Changing a nanobody against a STAS/SEC14 domain protein

The starting design is a 120-residue nanobody (VHH) that sits across helices and loops of a STAS/SEC14 domain-containing protein from Asticcacaulis.

Target: MRSRLIFSIDEEQKRITVRYIGDISGNEIVTELTKHLESVGDVWLYDMTFDMRRFEGFVPFEELARLAKHWATIAQGRDVGRKVAIVSNDPLVLARANAYSIEFPTRSFRIFQDMADADLWLDGELTESAAKLVS

Starting design: QVQLQESGGGLVQPGGSLRLSCAASGLTGSVNFMSWYRQAPGKERELVATTLLDGDATQYADSVKGRFTISRDNAKNTVSLQMNSLKPEDTAVYYCNLEPLRGSGFGSYWGQGTQVTVSS

Predicted structure:
């Protein structure tokens, strides 16, 4: 199976889905993701889902920090409160949850085990009292 | 103040085994990722295996699954990589990496590397 990032955009709903496949390296992830995000107009208005269920790699903190620096340049703080759903059952991804909020302080992050719950949250149908996952 | 020391590299025939160790000192905090990377001449450094020091989570590169096992010795702050069924394409310098979660940020620390050579 080939390692890759699959980038999907829904311009009407202002949603981006990024699917990780295989053991794609952290450097390739950040490079490809930055390129895709830079190509989207008003990208700071988008909610995002990062589907890591088929991800078999590991992203070093240095690469996460590099992505955060690029995003700050793109968004310039205009993304306050925009949602980021991370979908994974990998304990390594779960252990890194706090890093996302530290590195991307303007966005709202939650981790889910399946895409359906992520979609409900993005739709505003999972409130804090109804949430199945805590971020 | 965080220091990593690798050991256990060497020369081995194809099909052989080696065990690498990485001793960490100066650790603080509760969440620490420890990884083995390798770099062959003329190639980019690649991830080999990762473990969470305070949990049972592990991840391996596809090229080493079933042959390599990352393990911890909780008493000694040591992470080991058992490498079985070694192939010439496993020849590389192997590096230990530690990524601790601390307060408001993260560190990334590297050992100096240990050479593994698989040759007839």
């Amino acid at each position: 199976m080939r390692s890759r990032l699959i980038f999907s955009i829904d311009e009407e709903q202002k949603r981006i889905t990024v699917r990780y496949i295989g053991d794609i390296s952290g450097n390739e992830i950040v490079t490809e993701l930055t390129k895709h995000l830079e190509s989207v107009g008003d990208v700071w208005l988008y909610d995002m889902t990062f589907d890591m269920r088929r991800f078999e790699g590991f992203v070093p903190f240095e690469e996460l920090a590099r992505l955060a620096k690029h995003w700050a340049t793109i968004a310039q703080g205009r993304d306050v409160g925009r949602k980021v759903a991370i979908v994974s059952n990998d304990p390594l991804v779960l252990a890194r949850a706090n890093a996302y909020s530290i590195e991307f302080p303007t966005r709202s992050f939650r981790i889910f085990q399946d895409m359906a719950d992520a979609d409900l949250w993005l739709d505003g149908e999972l409130t804090e009292s109804a949430a199945k996952l805590v971020s | 103040q965080v220091q990593l020391q690798e050991s256990g590299g060497g020369l081995v025939q194809p099909g052989g085994s080696l065990r690498l160790s990485c001793a960490a000192s100066g650790l603080t905090g509760s969440v620490n990722f420890m990884s083995w990377y390798r770099q062959a001449p003329g190639k980019e450094r690649e991830l080999v295996a990762t473990t969470l020091l305070d949990g049972d989570a592990t991840q391996y590169a596809d090229s080493v699954k079933g042959r390599f096992t990352i393990s911890r010795d909780n008493a000694k702050n040591t992470v080991s990589l058992q490498m079985n069924s070694l192939k010439p394409e496993d020849t590389a310098v192997y590096y230990c990496n530690l990524e601790p979660l601390r307060g408001s940020g993260f560190g990334s620390y590297w050992g100096q590397g240990t050479q593994v050579t698989v040759s007839s």

Every structure and binding outcome here is computed, not measured. Numbering is sequential along each chain and follows no antibody scheme.

The binder's F33, in CDR1, lies against target F58, L92, A95 and R96. In CDR2, T50, L52 and A57 cover target F58, P91, L92 and A95, while framework Y37 and L47 meet target P60 and F58. CDR3 supplies polar contacts through E99 and S108. Each mutant is made from, and compared with, the best design so far, called the template.

The first mutant carries T51D, at a CDR2 threonine that grazes target L92. With T51D, the binder is predicted to hold the target far less firmly. No reliable bound arrangement emerges. So faint a contact hardly explains this, though a new charge may disturb the binder's own packing.

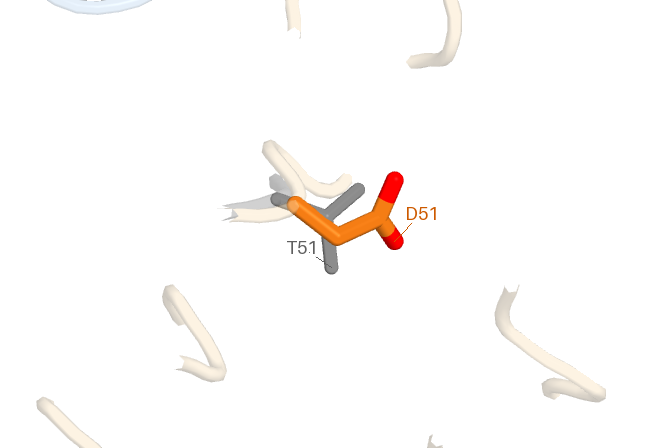
T51D is overlaid on the template's pose, with the old side chain gray and the new one orange; target residues, blue in close-ups, are too distant to appear here. Dashes in these pictures mark polar contacts in a single prediction; the text follows the consensus of the predictions, so the two can differ.

E99L replaces a glutamate that rests on target P60 and F61, hydrogen-bonds to the F61 backbone and forms a salt bridge with R96. The short version for E99L: much worse predicted binding. The mutant cannot be placed with confidence. Leucine can make neither polar bond, which suggests that packing alone is not enough here.

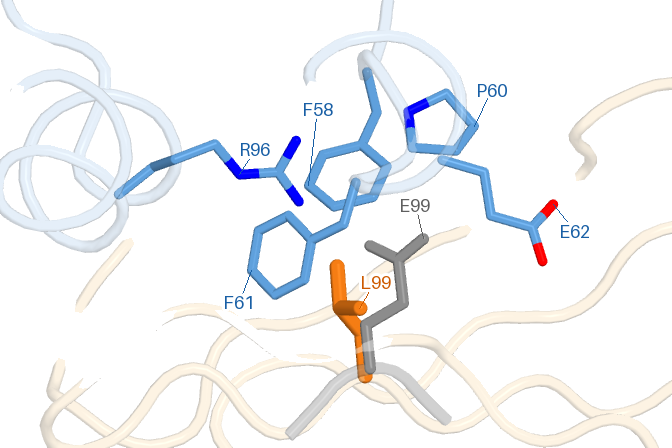
E99L is overlaid on the template's pose beside target P60, F61 and R96.

F33Y, T51H, A57F and L101Q come together. F33 occupies its patch around target A95, A57 meets target P91 and L92, and T51 and L101 brush target L92 and N98 respectively. This variant is expected to bind far less strongly. Its position is unresolved. Three side chains grow near target L92, so crowding is plausible, but no single change can be blamed.

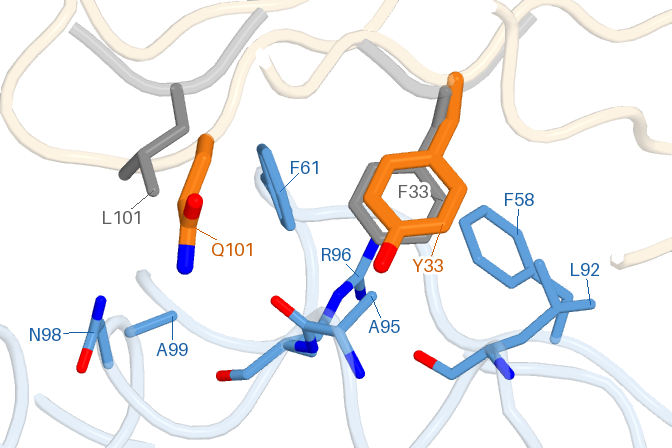
F33Y and L101Q are overlaid on the template's pose near target F58, L92, R96 and N98.

F33G removes that same aromatic ring, and G103V adds a side chain where CDR3 skims target I102. Under this pair, the modelled interface becomes weaker. There is no dependable structure to inspect. A gap left by the ring is a reasonable guess, although the valine may contribute.

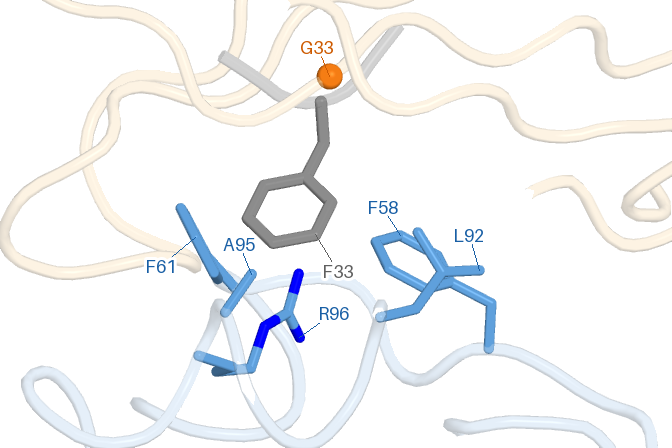
F33G is overlaid on the template's pose among target F58, L92, A95 and R96.

A57G removes the methyl group lying against target P91 and L92. With A57G, the binder is predicted to hold the target far more firmly, and this mutant becomes the template. Glycine only brushes those residues, but binder L52 now reaches P91. Less bulk, or a freer backbone, may let CDR2 settle better against the start of this helix.

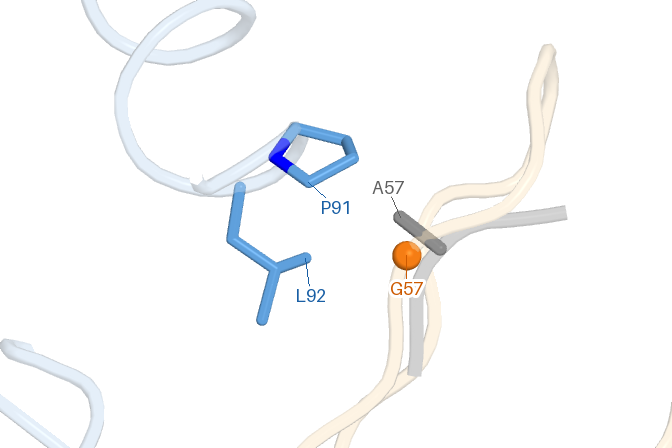
A57G is shown with target P91 and L92.

R102M and G103Q alter CDR3. The arginine lies on target F61 and A99 and pairs with E103, while the glycine has no lasting contact. In short, the pair gives better predicted binding, and both changes are carried forward. M102 and Q103 each just reach target I102, binder S108 gains packing against E62, and binder L52 leaves P91. The salt bridge appears dispensable, but the contacts do not clearly explain the gain.

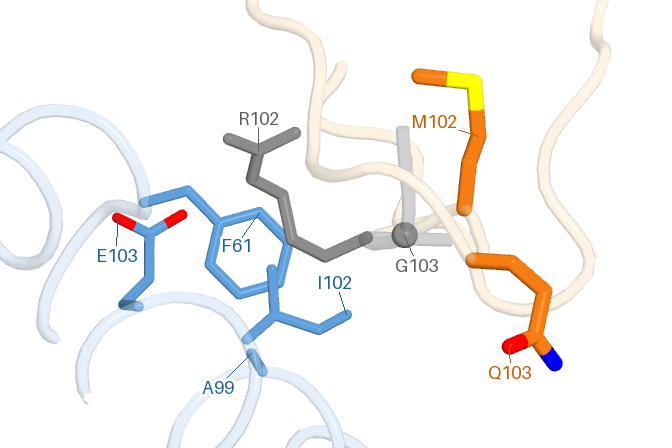
R102M and G103Q are shown with target F61, A99, I102 and E103.

The next mutant combines F33L, G57Y, E99D and L101K. Binder F33, E99 and L101 all touch target F61, with E99 bonding to the backbone of F61 and E62, while G57 grazes P91 and L92. The variant is expected to bind much less strongly. No convincing complex results. Aspartate may be too short for those bonds, and lysine brings charge to a nonpolar patch, but the four effects cannot be separated.

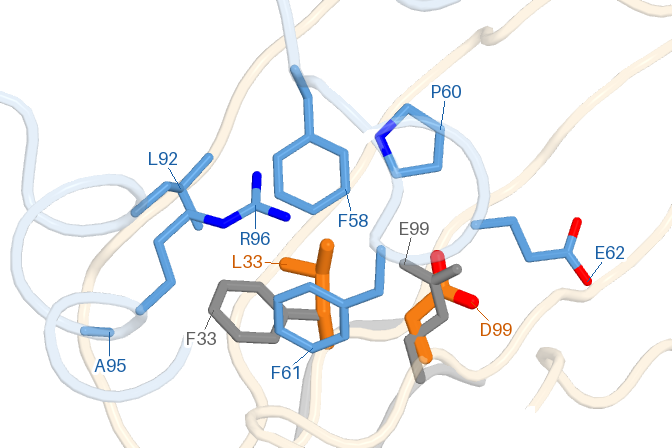
F33L and E99D are overlaid on the template's pose near target F58, F61, E62 and R96.

S108T adds a methyl group to a serine that touches and hydrogen-bonds to target E62. Under S108T, the computed interface becomes weaker. Threonine keeps the bond and leans on target F61, and binder N32 gains a bond to the A95 backbone. However, binder L52 and Q59 lose target L92, and Q59 loses its hydrogen bond to D90. These distant losses may outweigh the gains.

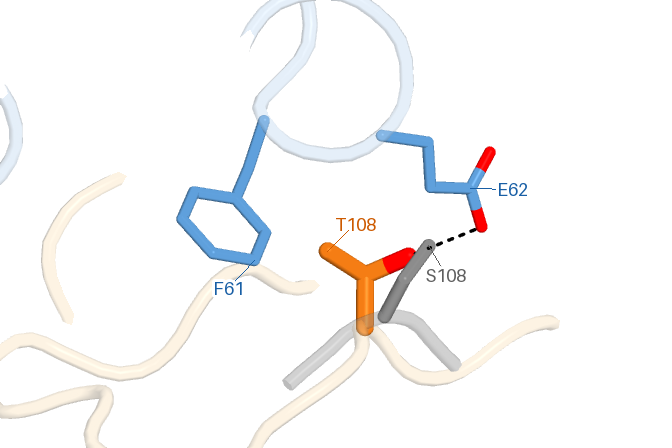
S108T is shown with target F61 and E62.

Q103W puts a large ring where glutamine lightly touches target I102. With Q103W, the binder is predicted to hold the target less firmly. Tryptophan reaches target F61 and A99, but binder F106 loses F61, S108 stops packing against E62, and Q59 loses its bond to D90. The ring may be competing for a surface that CDR3 already covers.

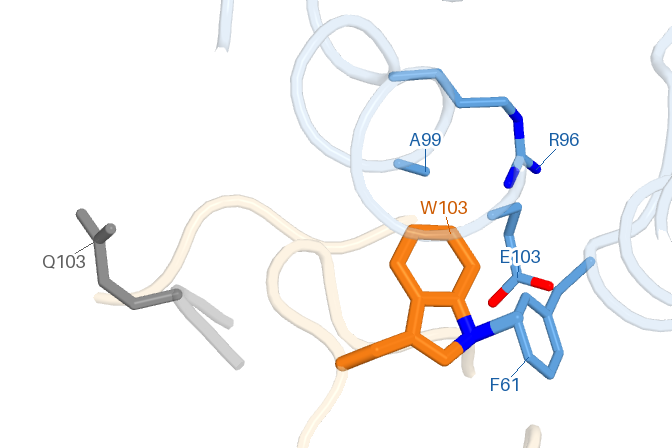
Q103W is shown with target F61, R96, A99 and E103, with the template overlaid on the mutant's pose.

M102L is paired with S108T, replacing a methionine that skims target I102 and the serine bonded to E62. The short version for this pair: worse predicted binding. L102 finds no stable partner, T108 trades target E62 for F61, and binder F106 loses F61. Since S108T is unfavorable alone in this template, it may account for some of the loss.

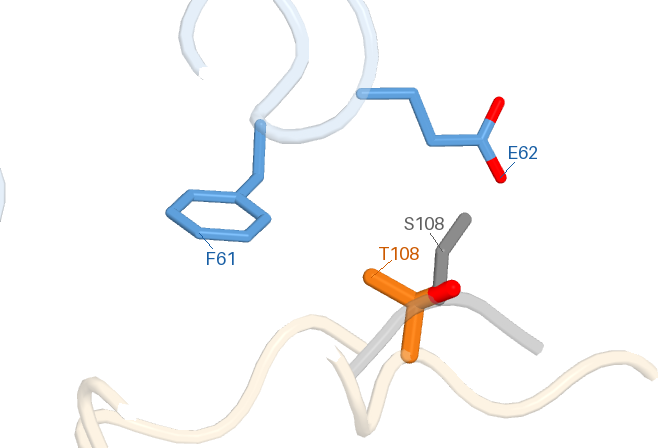
S108T, in the mutant with M102L, is shown beside target F61 and E62.

G57Y is now made alone, at the glycine next to target P91 and L92. The G57Y variant is expected to bind far less strongly. It has no trustworthy placement. As glycine also outperforms alanine, the simplest inference is that this spot has little room for a side chain.

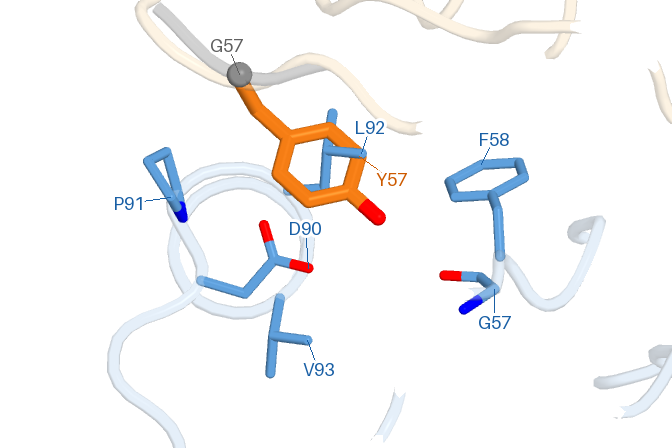
G57Y is overlaid on the template's pose near target F58, D90, P91 and L92.

S35I enlarges a CDR1 serine at the edge of target F58. Under S35I, the modelled interface becomes weaker. Isoleucine does pack against F58, as does binder Q59, but Q59 loses target E56 and D90, and binder F33 loses A95. The added bulk seems to buy a local contact by shifting other residues.

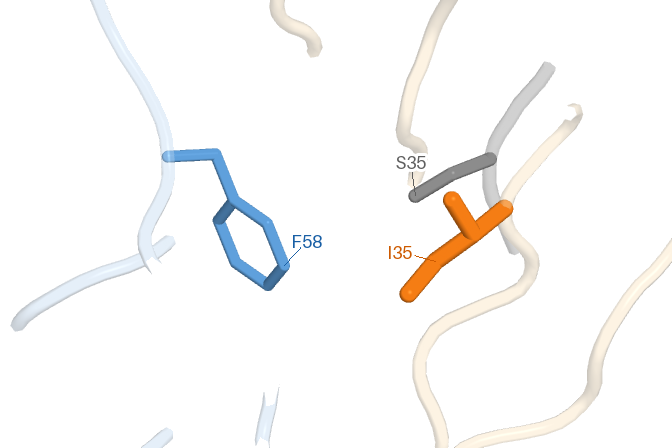
S35I is shown with target F58.

T58P changes a binder threonine in CDR2 that has only a glancing contact with target L92. With T58P, the predicted hold on the target is far less firm. The bound geometry is uncertain. Proline restricts the backbone and removes its amide hydrogen, which could distort the stretch beside binder G57.

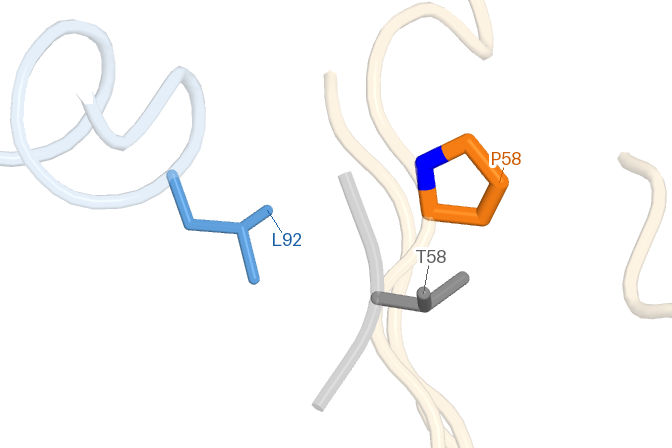
T58P is shown with target L92.

P100T, S104K, F106L and S108T all fall in CDR3. P100 and S104 graze target F61 and I102 respectively, F106 lies on F61, A65 and E103, and S108 bonds to E62. In short, the set gives better predicted binding, and it becomes the template.

L106 now covers target F61, A99, I102 and E103, and binder L101 also gains I102. T100 still grazes F61, K104 has no persistent contact, and T108 rests against E62. Binder F33, L52 and Q59 lose target F58, L92 and E56 respectively. Better nonpolar packing around I102 may outweigh these losses, though no change earns the credit alone. Notice that S108T, unfavorable earlier, is accommodated in this company.

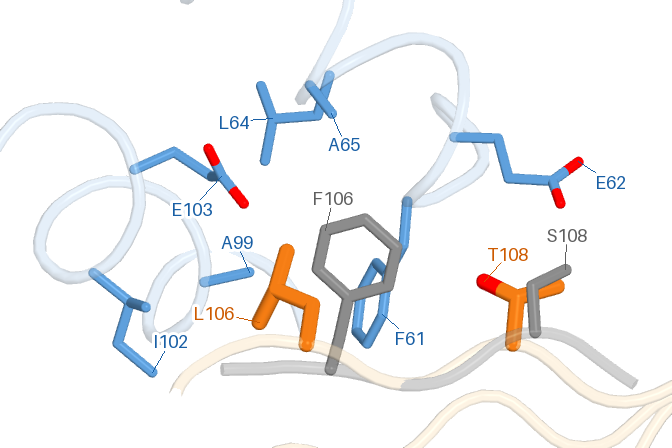
F106L and S108T are shown with target F61, E62, A99, I102 and E103.

Consider F33N, T50S, L101A and L106N together. F33 touches target F61, A95 and R96, T50 touches F58, and both leucines cover F61, A99 and I102. This variant is expected to bind much less strongly. No clear binding mode is found. Every replacement is smaller or more polar, so the set probably strips away too much nonpolar surface.

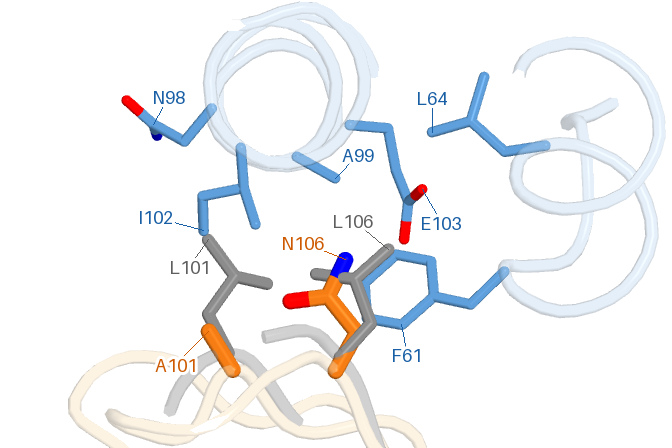
L106N and L101A are overlaid on the template's pose near target F61, A99 and I102.

G57L and E99P replace the glycine beside target L92 and the glutamate linking the F61 backbone with R96. Under these changes, the computed interface becomes far weaker. New contacts cannot be assigned reliably. Leucine may crowd CDR2, and proline cannot supply the glutamate's bonds, in line with the single changes at both positions.

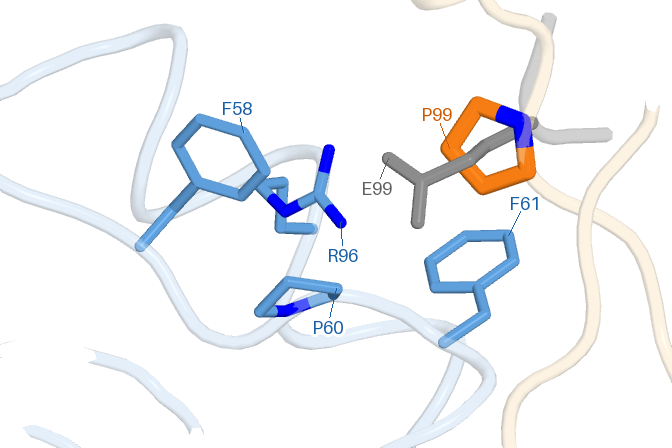
E99P is overlaid on the template's pose beside target F58, P60, F61 and R96.

Another mutant joins F33N, G57N, T58V and L101F. F33 meets target F61, A95 and R96, binder G57 and T58 skim L92, and L101 lies on F61, N98, A99 and I102. With these changes, the binder is predicted to hold the target far less firmly. It takes up no well-defined position. Losing the ring at 33 and filling the space at 57 are plausible causes, but neither is isolated.

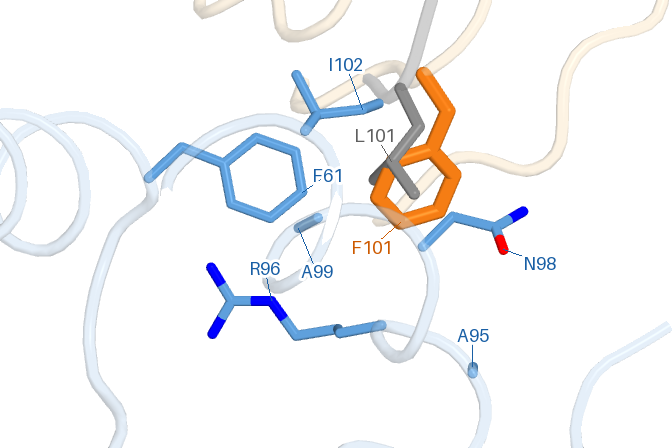
L101F is shown with target F61, N98, A99 and I102.

The best design overall carries A57G, P100T, R102M, G103Q, S104K, F106L and S108T. Its interface is modelled with confidence, and its predicted binding is far better than that of the starting design.

Final design: QVQLQESGGGLVQPGGSLRLSCAASGLTGSVNFMSWYRQAPGKERELVATTLLDGDGTQYADSVKGRFTISRDNAKNTVSLQMNSLKPEDTAVYYCNLETLMQKGLGTYWGQGTQVTVSS

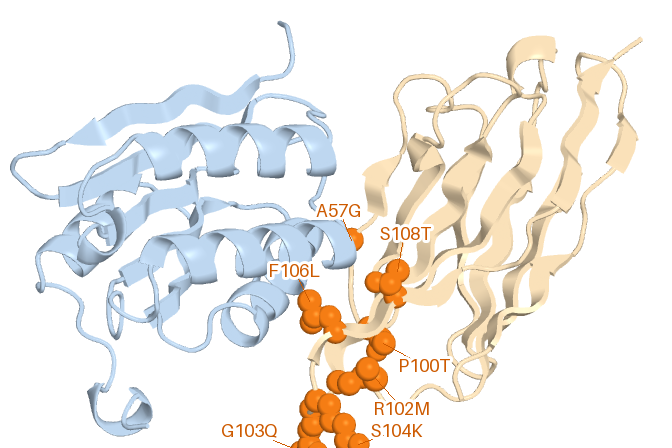
The final complex is shown with the target pale blue, the binder pale orange and the side chains that differ from the start as orange spheres.

Against this target, the predictions favor nonpolar packing around F61 and the helix face from A95 to I102. The binder provides it through F33, L101 and L106, while its L47 and T50 cover target F58. Every mutant lacking F33 fares worse, although each has other changes too. The predictions also favor glutamate at binder position 99, where it can reach the target's F61 backbone and R96, and glycine at 57, beside target L92. A small hydroxyl side chain at 108 meets target E62, with threonine carried forward only alongside other CDR3 changes.

On the binder, the predictions argue against bulk at 57, aspartate at 51, proline at 58 and loss of the carboxylate at 99. They also disfavor isoleucine at 35 and tryptophan at 103, where a larger side chain makes new contacts while established ones are lost.